Substitutions in a minibinder against a peptidylprolyl isomerase

The target, a peptidylprolyl isomerase or one domain of it: MIEGTGASPTVSDTVEVHYHGTLTDGTVFDSSVDRGATIKFGLGQVIKGWQEGLAMMKEGGKATLVIPSELAYGDNGSGGAVPPGATLKFEVELFKVNP

The starting design, a helical minibinder of 94 residues: SMLAAMIRELRVRVKQVLFRLQISKAGARARREAAKLRRAADRFFRNWSEEHLRELLRRVERAERVLDRSPEDIDDLKRLVRELREFVRRVLRQ

The predicted pose of the binder on its target:
């Protein structure tokens, strides 16, 4: 984890992040980093694990979030990329609060 | 080519929607639609058939309906899904 130096977001804020998603064995299932484009979203619109994780960060920081299967794709998986019952790990870099 | 560029952009938009559906407060129903949407997208990106693209469109439309019925405050996601639907229709017209 890398602590940032800027503002910490609240649930009323919009955040701009990069994310890099892996399975527990390190297999990449999704990555905004690999696509070269950040993503923006209102923090209050997402699940609690993401809200709490990002609220602890500051702009410029990087952290790992772990999402259990019941909050991910569950027993069904997502076809070839995410098997049934998979826990997801996200390396998240917070670029901006309210960009 | 223009079509190839559009399909590259479609891949980016689909990935963004899948990520947002996955982490959304909209709950398990939205996540189930995300799984179906991902499968439809995988089929289309393997083979650029019109049939697969129309199936992708149906999955985007289904996800949009699930989000429209959600009581959660998810307006950013609803807009993102609507924009994806509109983009898929543009690709179909090519």
């Amino acid at each position: 984890m890398i602590e940032g130096t800027g503002a910490s977001p609240t649930v009323s804020d919009t955040v701009e992040v990069h994310y890099h998603g892996t399975l527990t064995d390190g297999t990449v299932f999704d990555s905004s980093v690999d696509r070269g484009a950040t993503i923006k979203f209102g923090l209050g619109q997402v699940i609690k694990g993401w809200q709490e994780g990002l609220a602890m960060m500051k702009e410029g920081g990087k952290a790992t979030l772990v999402i259990p299967s019941e909050l991910a794709y569950g027993d069904n998986g997502s076809g070839g990329a995410v098997p049934p019952g998979a826990t997801l790990k996200f390396e998240v870099e917070l670029f901006k609060v309210n960009p | 080519s223009m079509l190839a560029a559009m399909i590259r952009e479609l891949r980016v938009r689909v990935k963004q929607v899948l990520f947002r559906l996955q982490i959304s407060k909209a709950g398990a129903r939205a996540r189930r639609e995300a799984a179906k949407l991902r499968r439809a997208a995988d089929r289309f990106f393997r083979n650029w058939s019109e049939e697969h693209l129309r199936e992708l469109l149906r999955r985007v439309e289904r996800a949009e309906r699930v989000l429209d019925r959600s009581p959660e405050d998810i307006d950013d996601l609803k807009r993102l899904v609507r924009e994806l639907r509109e983009f898929v229709r543009r690709v179909l017209r090519q």

The site centers on a hydrophobic pocket lined by the target's Y19, I39, F41, V46, W50 and F90. Around it lie R35, the stretch from G42 to I47, and a rim running from L71 to G79. The binder sets F19 and I23 of its first helix into the pocket, lays its second helix along the rim, and meets the target's Q45 with K25 and D76.

Every structure here is computed, and every binding outcome is inferred from those structures without measurement. Each trial alters the binder and is compared with the reference, the best design so far.

Trial 1. The binder's Q22, in the first helix, hydrogen-bonds to the target's L71 backbone and rests against A72 and Y73. Would Q to L at position 22 be expected to raise or lower binding? Prediction: raise it, most likely by a wide margin. Leucine gives up the hydrogen bond but keeps the packing and reaches the target's L88 and F90, while the binder's A35 picks up S78. Burying a nonpolar side chain in this greasy corner is probably worth more than the lost bond. This design becomes the reference.

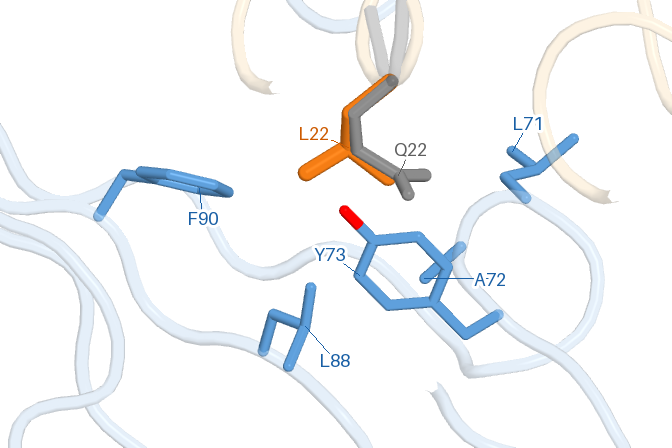
Q to L at position 22 beside the target's L71, A72, Y73, L88 and F90, with the old side chain gray, the new one orange and the target's residues blue. Throughout, dashed lines are the polar contacts of just the one model drawn; the text follows the consensus of the predictions, so the two can differ.

Trial 2. Take L to M at position 22, S to L at position 24 and R to L at position 38. L22 fills the corner just described, loop residue S24 grazes the target's Q45 to I47, and R38 hydrogen-bonds to its F29 backbone. Is this set expected to be affinity-enhancing or affinity-reducing? Prediction: strongly reducing. No reliable bound arrangement emerges. Crowding at position 24 or the lost bond could contribute, but the three effects cannot be separated.

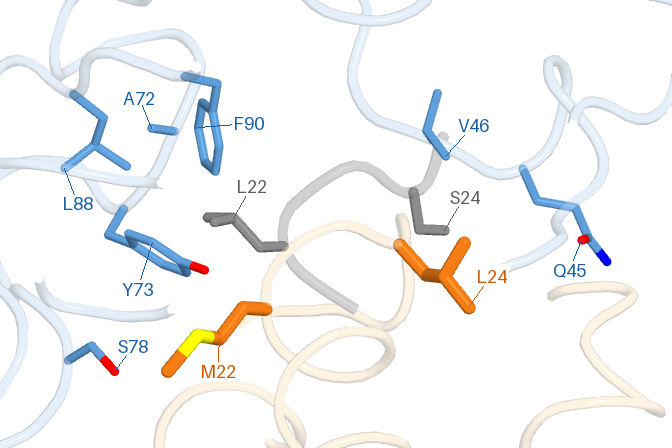
L to M at position 22 and S to L at position 24, with the target's Q45, V46, A72, Y73, L88 and F90.

Trial 3. Suppose the reference acquires F to V at position 19, D to I at position 73 and D to H at position 76. F19 sits in the pocket, D73 brushes the target's Q45, and D76 hydrogen-bonds to it. Which way would binding move? Prediction: steeply downward, most likely. The model cannot place the binder with confidence. Shrinking a pocket residue while replacing a polar anchor plausibly weakens two areas at once.

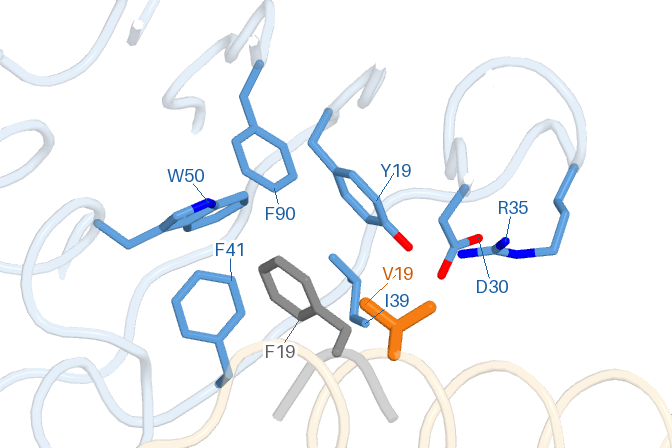
F to V at position 19, with the target's Y19, I39, F41, W50 and F90.

Trial 4. The binder's A34, in the second helix, only just meets the target's Y73. In the model, does A to V at position 34 tighten or loosen the complex? Prediction: it loosens the complex greatly, leaving no dependable pose. Valine is branched and less suited to helices than alanine, so it may crowd Y73 or disturb the binder itself. A light contact need not mean spare room.

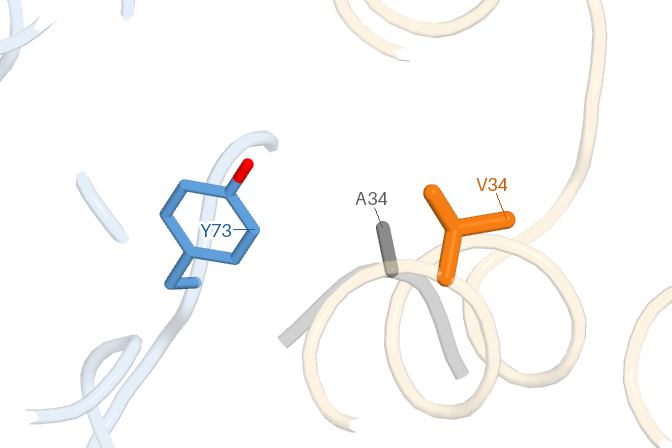
A to V at position 34, laid onto the reference's pose beside the target's Y73.

Trial 5. The binder's K25 lies along the target's G44 to V46, with hydrogen bonds to G44 and Q45, while R38 bonds to the F29 backbone. Should K to R at position 25 with R to Y at position 38 raise or lower binding? Prediction: lower it, most likely. R25 keeps the bonds but loses the packing on G44 and V46, and Y38 trades F29 for contact with S78. Either loss could be responsible.

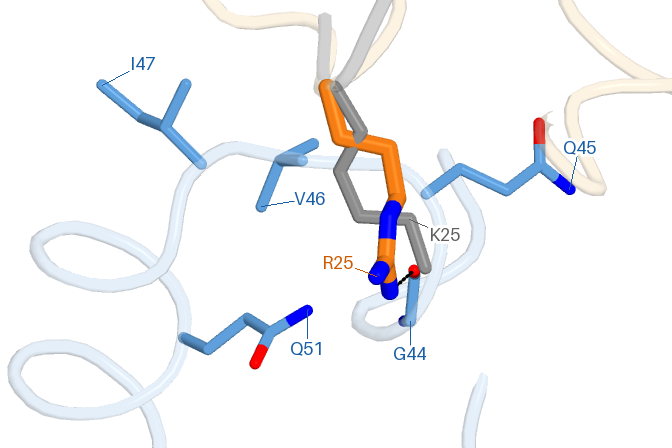
K to R at position 25, with the target's G44, Q45, V46, I47 and Q51.

Trial 6. The binder's loop residues D73 and I74 both skim the target's Q45. Is D to S at position 73 with I to V at position 74 expected to enhance or reduce affinity? Prediction: neither. The new residues touch Q45 just as lightly, suggesting that these side chains contribute little. The reference stays.

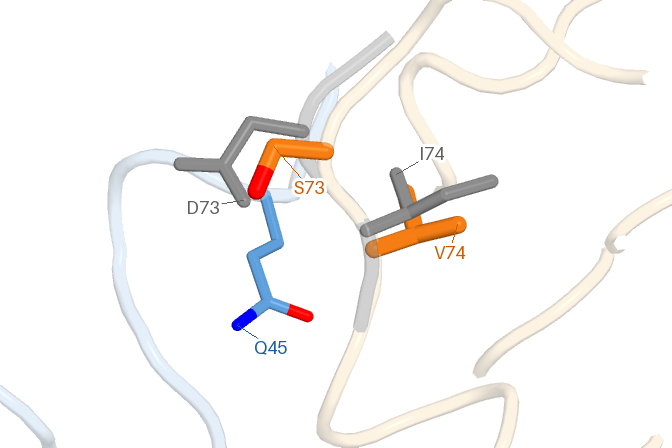
D to S at position 73 and I to V at position 74, near the target's Q45.

Trial 7. Imagine R to K at position 31, R to Q at position 39 and D to G at position 73. R31 hydrogen-bonds to the target's E70 and A72 backbone, R39 rests on S78 and G79, and D73 skims Q45. Where would binding go? Prediction: probably nowhere. K31 bonds to the L71 backbone instead, and Q39 keeps G79. Lysine seems able to replace arginine as a donor to backbone carbonyls. Nothing is carried forward.

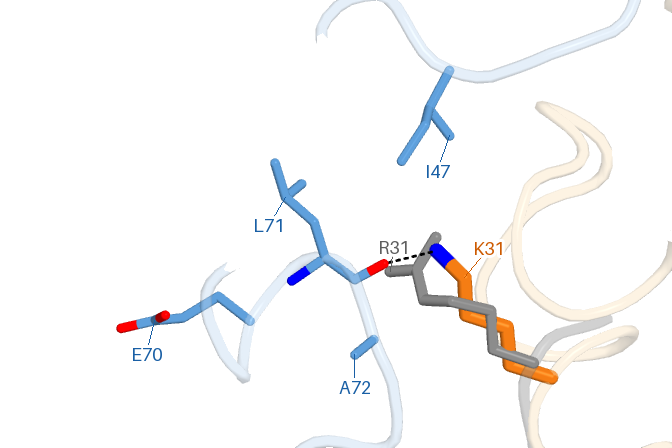
R to K at position 31, with the target's I47, E70, L71 and A72.

Trial 8. Consider F to N at position 19, A to Y at position 34 and L to V at position 77. F19 occupies the pocket, while A34 and L77 lightly touch the target's Y73 and Q45, respectively. Does the modelled complex tighten or loosen? Prediction: it loosens drastically, and no convincing pose remains. A polar group in the pocket and more bulk at position 34 are both plausible causes.

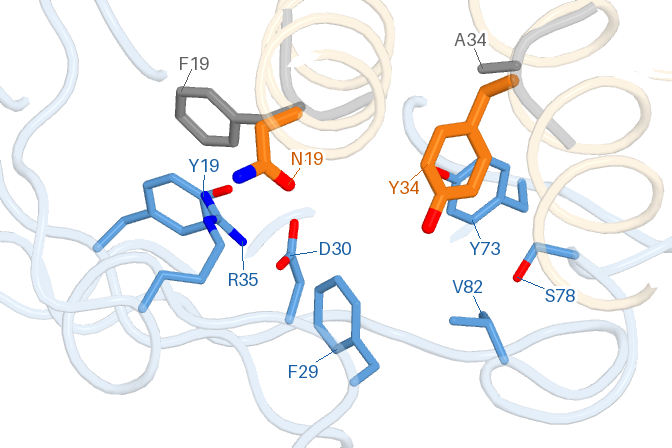
F to N at position 19 and A to Y at position 34, laid onto the reference's pose with the target's Y19, F29, D30, R35 and Y73.

Trial 9. The binder's Q16 leans on the target's I39, and D73 skims Q45. Would Q to E at position 16 with D to N at position 73 be expected to raise or lower binding? Prediction: raise it, most likely. Both positions keep their contacts, so these do not explain the gain. Glutamate may suit the positive charge of the target's nearby K40, though no salt bridge appears. Both substitutions enter the reference.

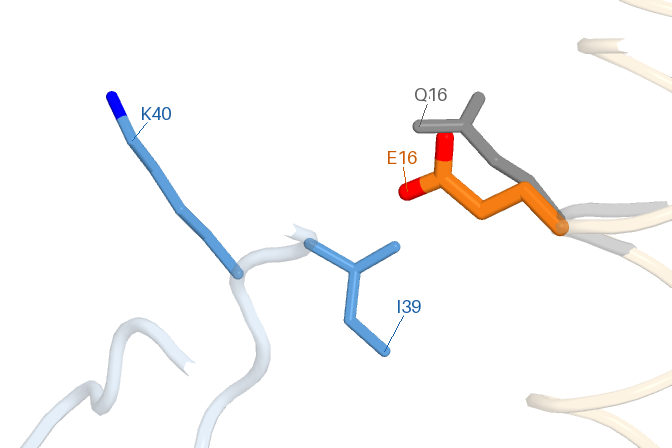
Q to E at position 16, with the target's I39 and K40.

Trial 10. Now E16 lies against the target's I39, and I74 brushes Q45. Is E to S at position 16 with I to V at position 74 expected to be enhancing or reducing? Prediction: reducing. Serine hardly reaches I39, while valine still brushes Q45. Since V74 was tolerated in trial 6, lost length or charge at position 16 is the likelier cause.

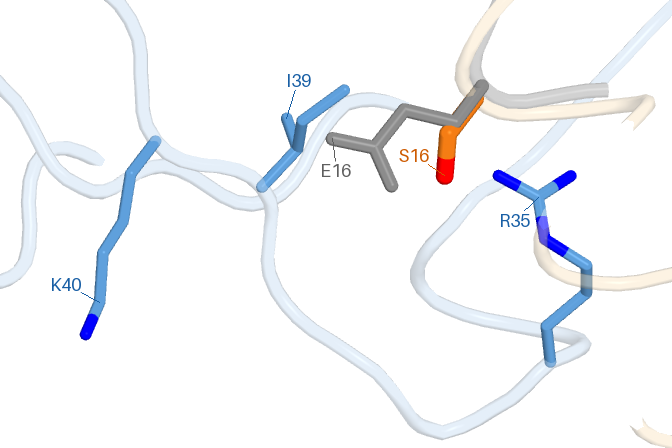
E to S at position 16, with the target's R35, I39 and K40.

Trial 11. The binder's F19 contacts the target's Y19, I39, F41, W50 and F90. If the reference acquires only F to V at position 19, which way would binding move? Prediction: downward, most likely. Valine retains only Y19. It is hydrophobic, but apparently too short to fill a pocket that the aromatic ring spans.

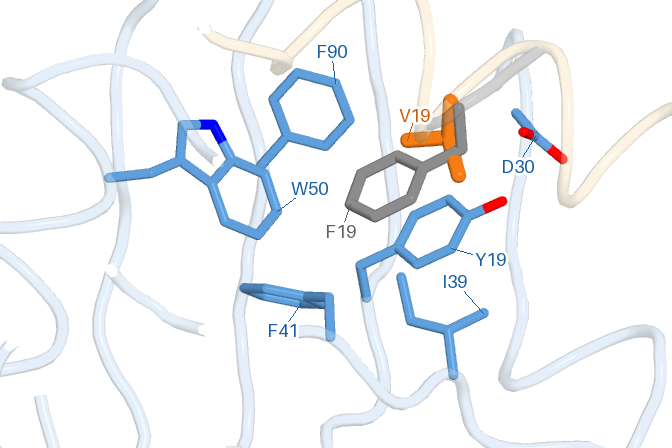
F to V at position 19, among the target's Y19, D30, I39, F41, W50 and F90.

Trial 12. Take K to Y at position 15, F to N at position 19 and R to M at position 20. K15 lies against the target's like-charged R35, F19 fills the pocket, and R20 rests on F41. Does the model show a tighter or looser complex? Prediction: a looser one. Y15 removes the charge pairing but makes little contact, M20 adds I39, and N19 keeps only Y19. Given trial 11, the vacated pocket probably outweighs any benefit.

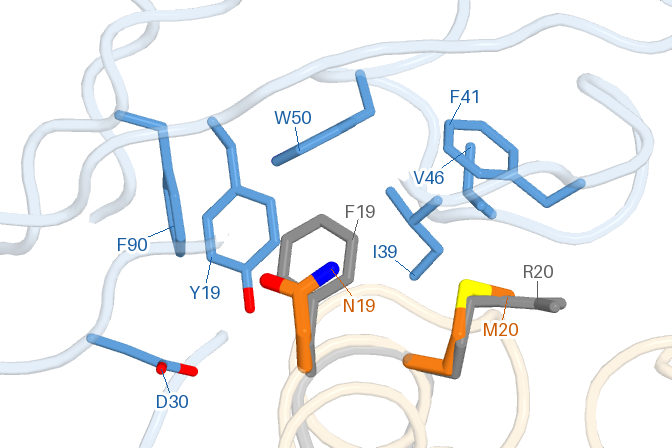
F to N at position 19 and R to M at position 20, with the target's Y19, I39, F41, W50 and F90.

Trial 13. The binder's R31 bonds to the target's E70 and A72 backbone, and R39 rests on S78 and G79. Should R to F at position 31 with R to N at position 39 raise or lower binding? Prediction: lower it sharply, most likely. F31 touches L71 but cannot donate a side-chain hydrogen bond, N39 scarcely reaches G79, and the binder's F19 loses F41. Compared with trial 7, this suggests that the rim prefers long polar side chains.

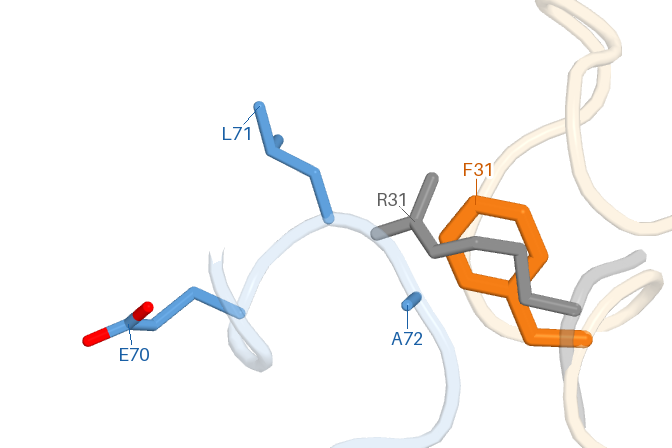
R to F at position 31, with the target's E70, L71 and A72.

Trial 14. The binder's V12 grazes the target's R35, and R20 rests on F41. Is V to F at position 12 with R to L at position 20 expected to enhance or reduce affinity? Prediction: enhance it. F12 packs against R35, L20 covers both I39 and F41, and the binder's D75 and D76 gain hydrogen bonds to Q45 and G42, respectively. Wider nonpolar coverage beside the pocket is a likely reason, though neither substitution is tested alone. Both join the reference.

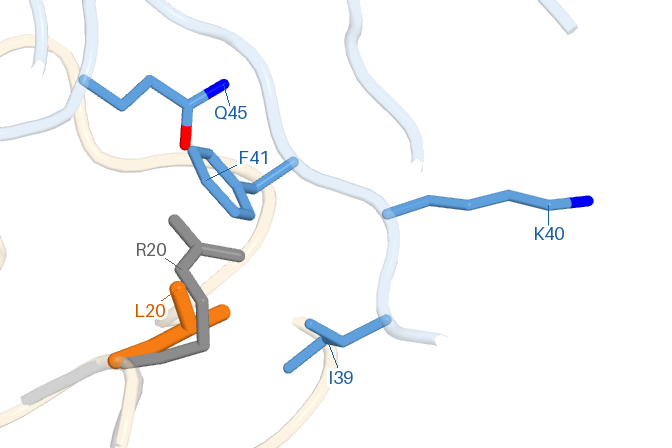
R to L at position 20, with the target's I39, K40, F41 and Q45.

Trial 15. Suppose we make L to Q at position 18 and R to K at position 31. L18 just meets the target's Y73, and R31 bonds to the backbone from E70 to A72. Which way would binding move? Prediction: it probably stays flat. Q18 has no lasting target contact, and K31 keeps the bond to L71, which may be sufficient. The reference is unchanged.

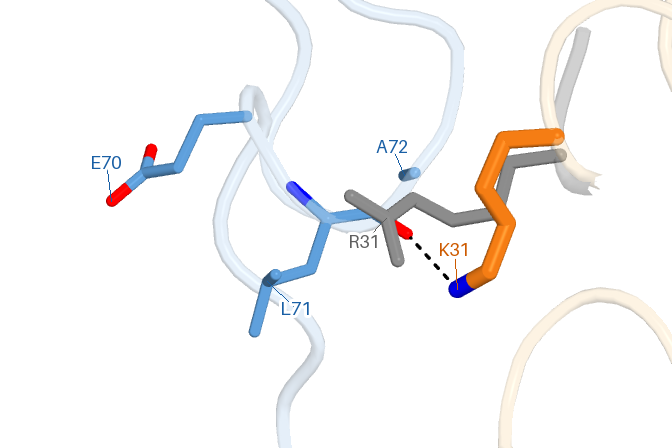
R to K at position 31, beside the target's E70, L71 and A72.

Trial 16. The binder's S24 grazes the target's Q45 to I47, while D42 has no regular target contact. In the model, does S to E at position 24 with D to E at position 42 tighten or loosen the complex? Prediction: it loosens it greatly. E24 presses on Q45 and E42 brushes the S78 loop, while the binder's L22 loses L88, K25 loses packing on G44, and D75 loses its bond to Q45. A larger residue at position 24 may displace the binder, which would also fit trial 2, but neither trial isolates it.

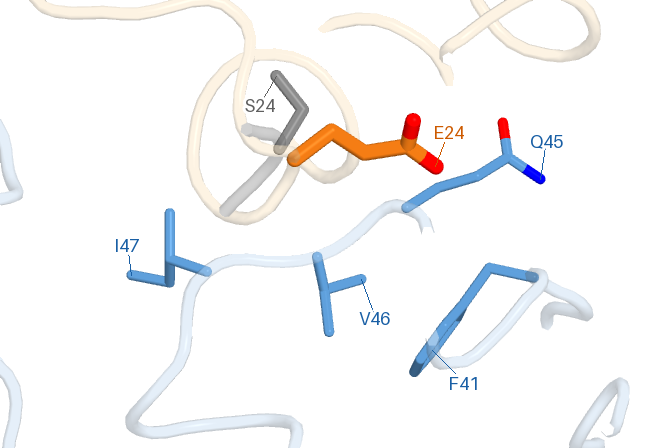
S to E at position 24, with the target's F41, Q45, V46 and I47.

Trial 17. Consider G to P at position 27, R to K at position 31 and V to L at position 60. G27, in a loop, and V60, in the third helix, make no steady target contact, while R31 bonds to the target's E70 to A72 backbone. Would binding be expected to rise or fall? Prediction: rise, most likely. P27 and L60 also stay clear of the target, and K31 bonds only to L71, so the contacts do not explain the gain. Proline may stiffen the loop, or leucine may improve the binder's own packing. All three are kept.

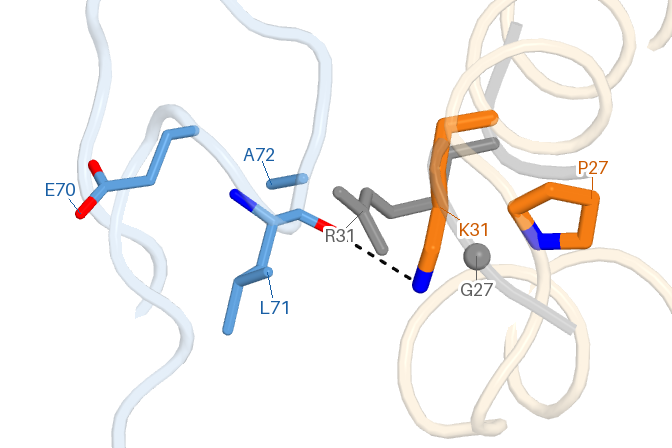
R to K at position 31 and G to P at position 27, with the target's E70, L71 and A72.

The best design overall is that of trial 17, predicted to bind far better than the start: SMLAAMIRELRFRVKEVLFLLLISKAPARAKREAAKLRRAADRFFRNWSEEHLRELLRRLERAERVLDRSPENIDDLKRLVRELREFVRRVLRQ

It carries F12, E16, L20, L22, P27, K31, L60 and N73, and its modelled interface is confident.

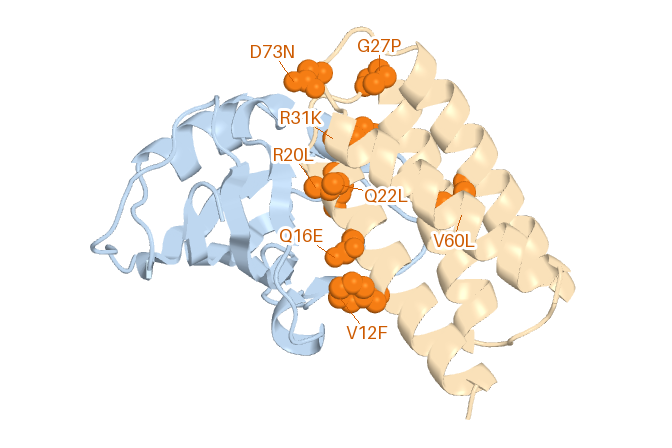
The whole final complex, with the target pale blue, the binder pale orange and the side chains that differ from the start as orange spheres.

What does this target want from a binder? The predictions favor a hydrophobic center: an aromatic ring at position 19 to fill the pocket, and leucine at 22 against the target's A72, Y73 and L88. I23, never varied, completes that center. Beside it they favor F12 with L20, and a long side chain such as glutamate at 16 over the target's I39, although these arrived in combinations.

At the edges, the predictions favor polar groups that meet the target's backbone: lysine or arginine at 31, and the retained K25, R38 and D76, with a long polar residue at 39. Positions 73 and 74 appear more forgiving. They disfavor small or polar residues at 19 and anything bulkier than the alanine at 34 and, less certainly, enlarging S24 or removing the hydrogen-bond donor at 31.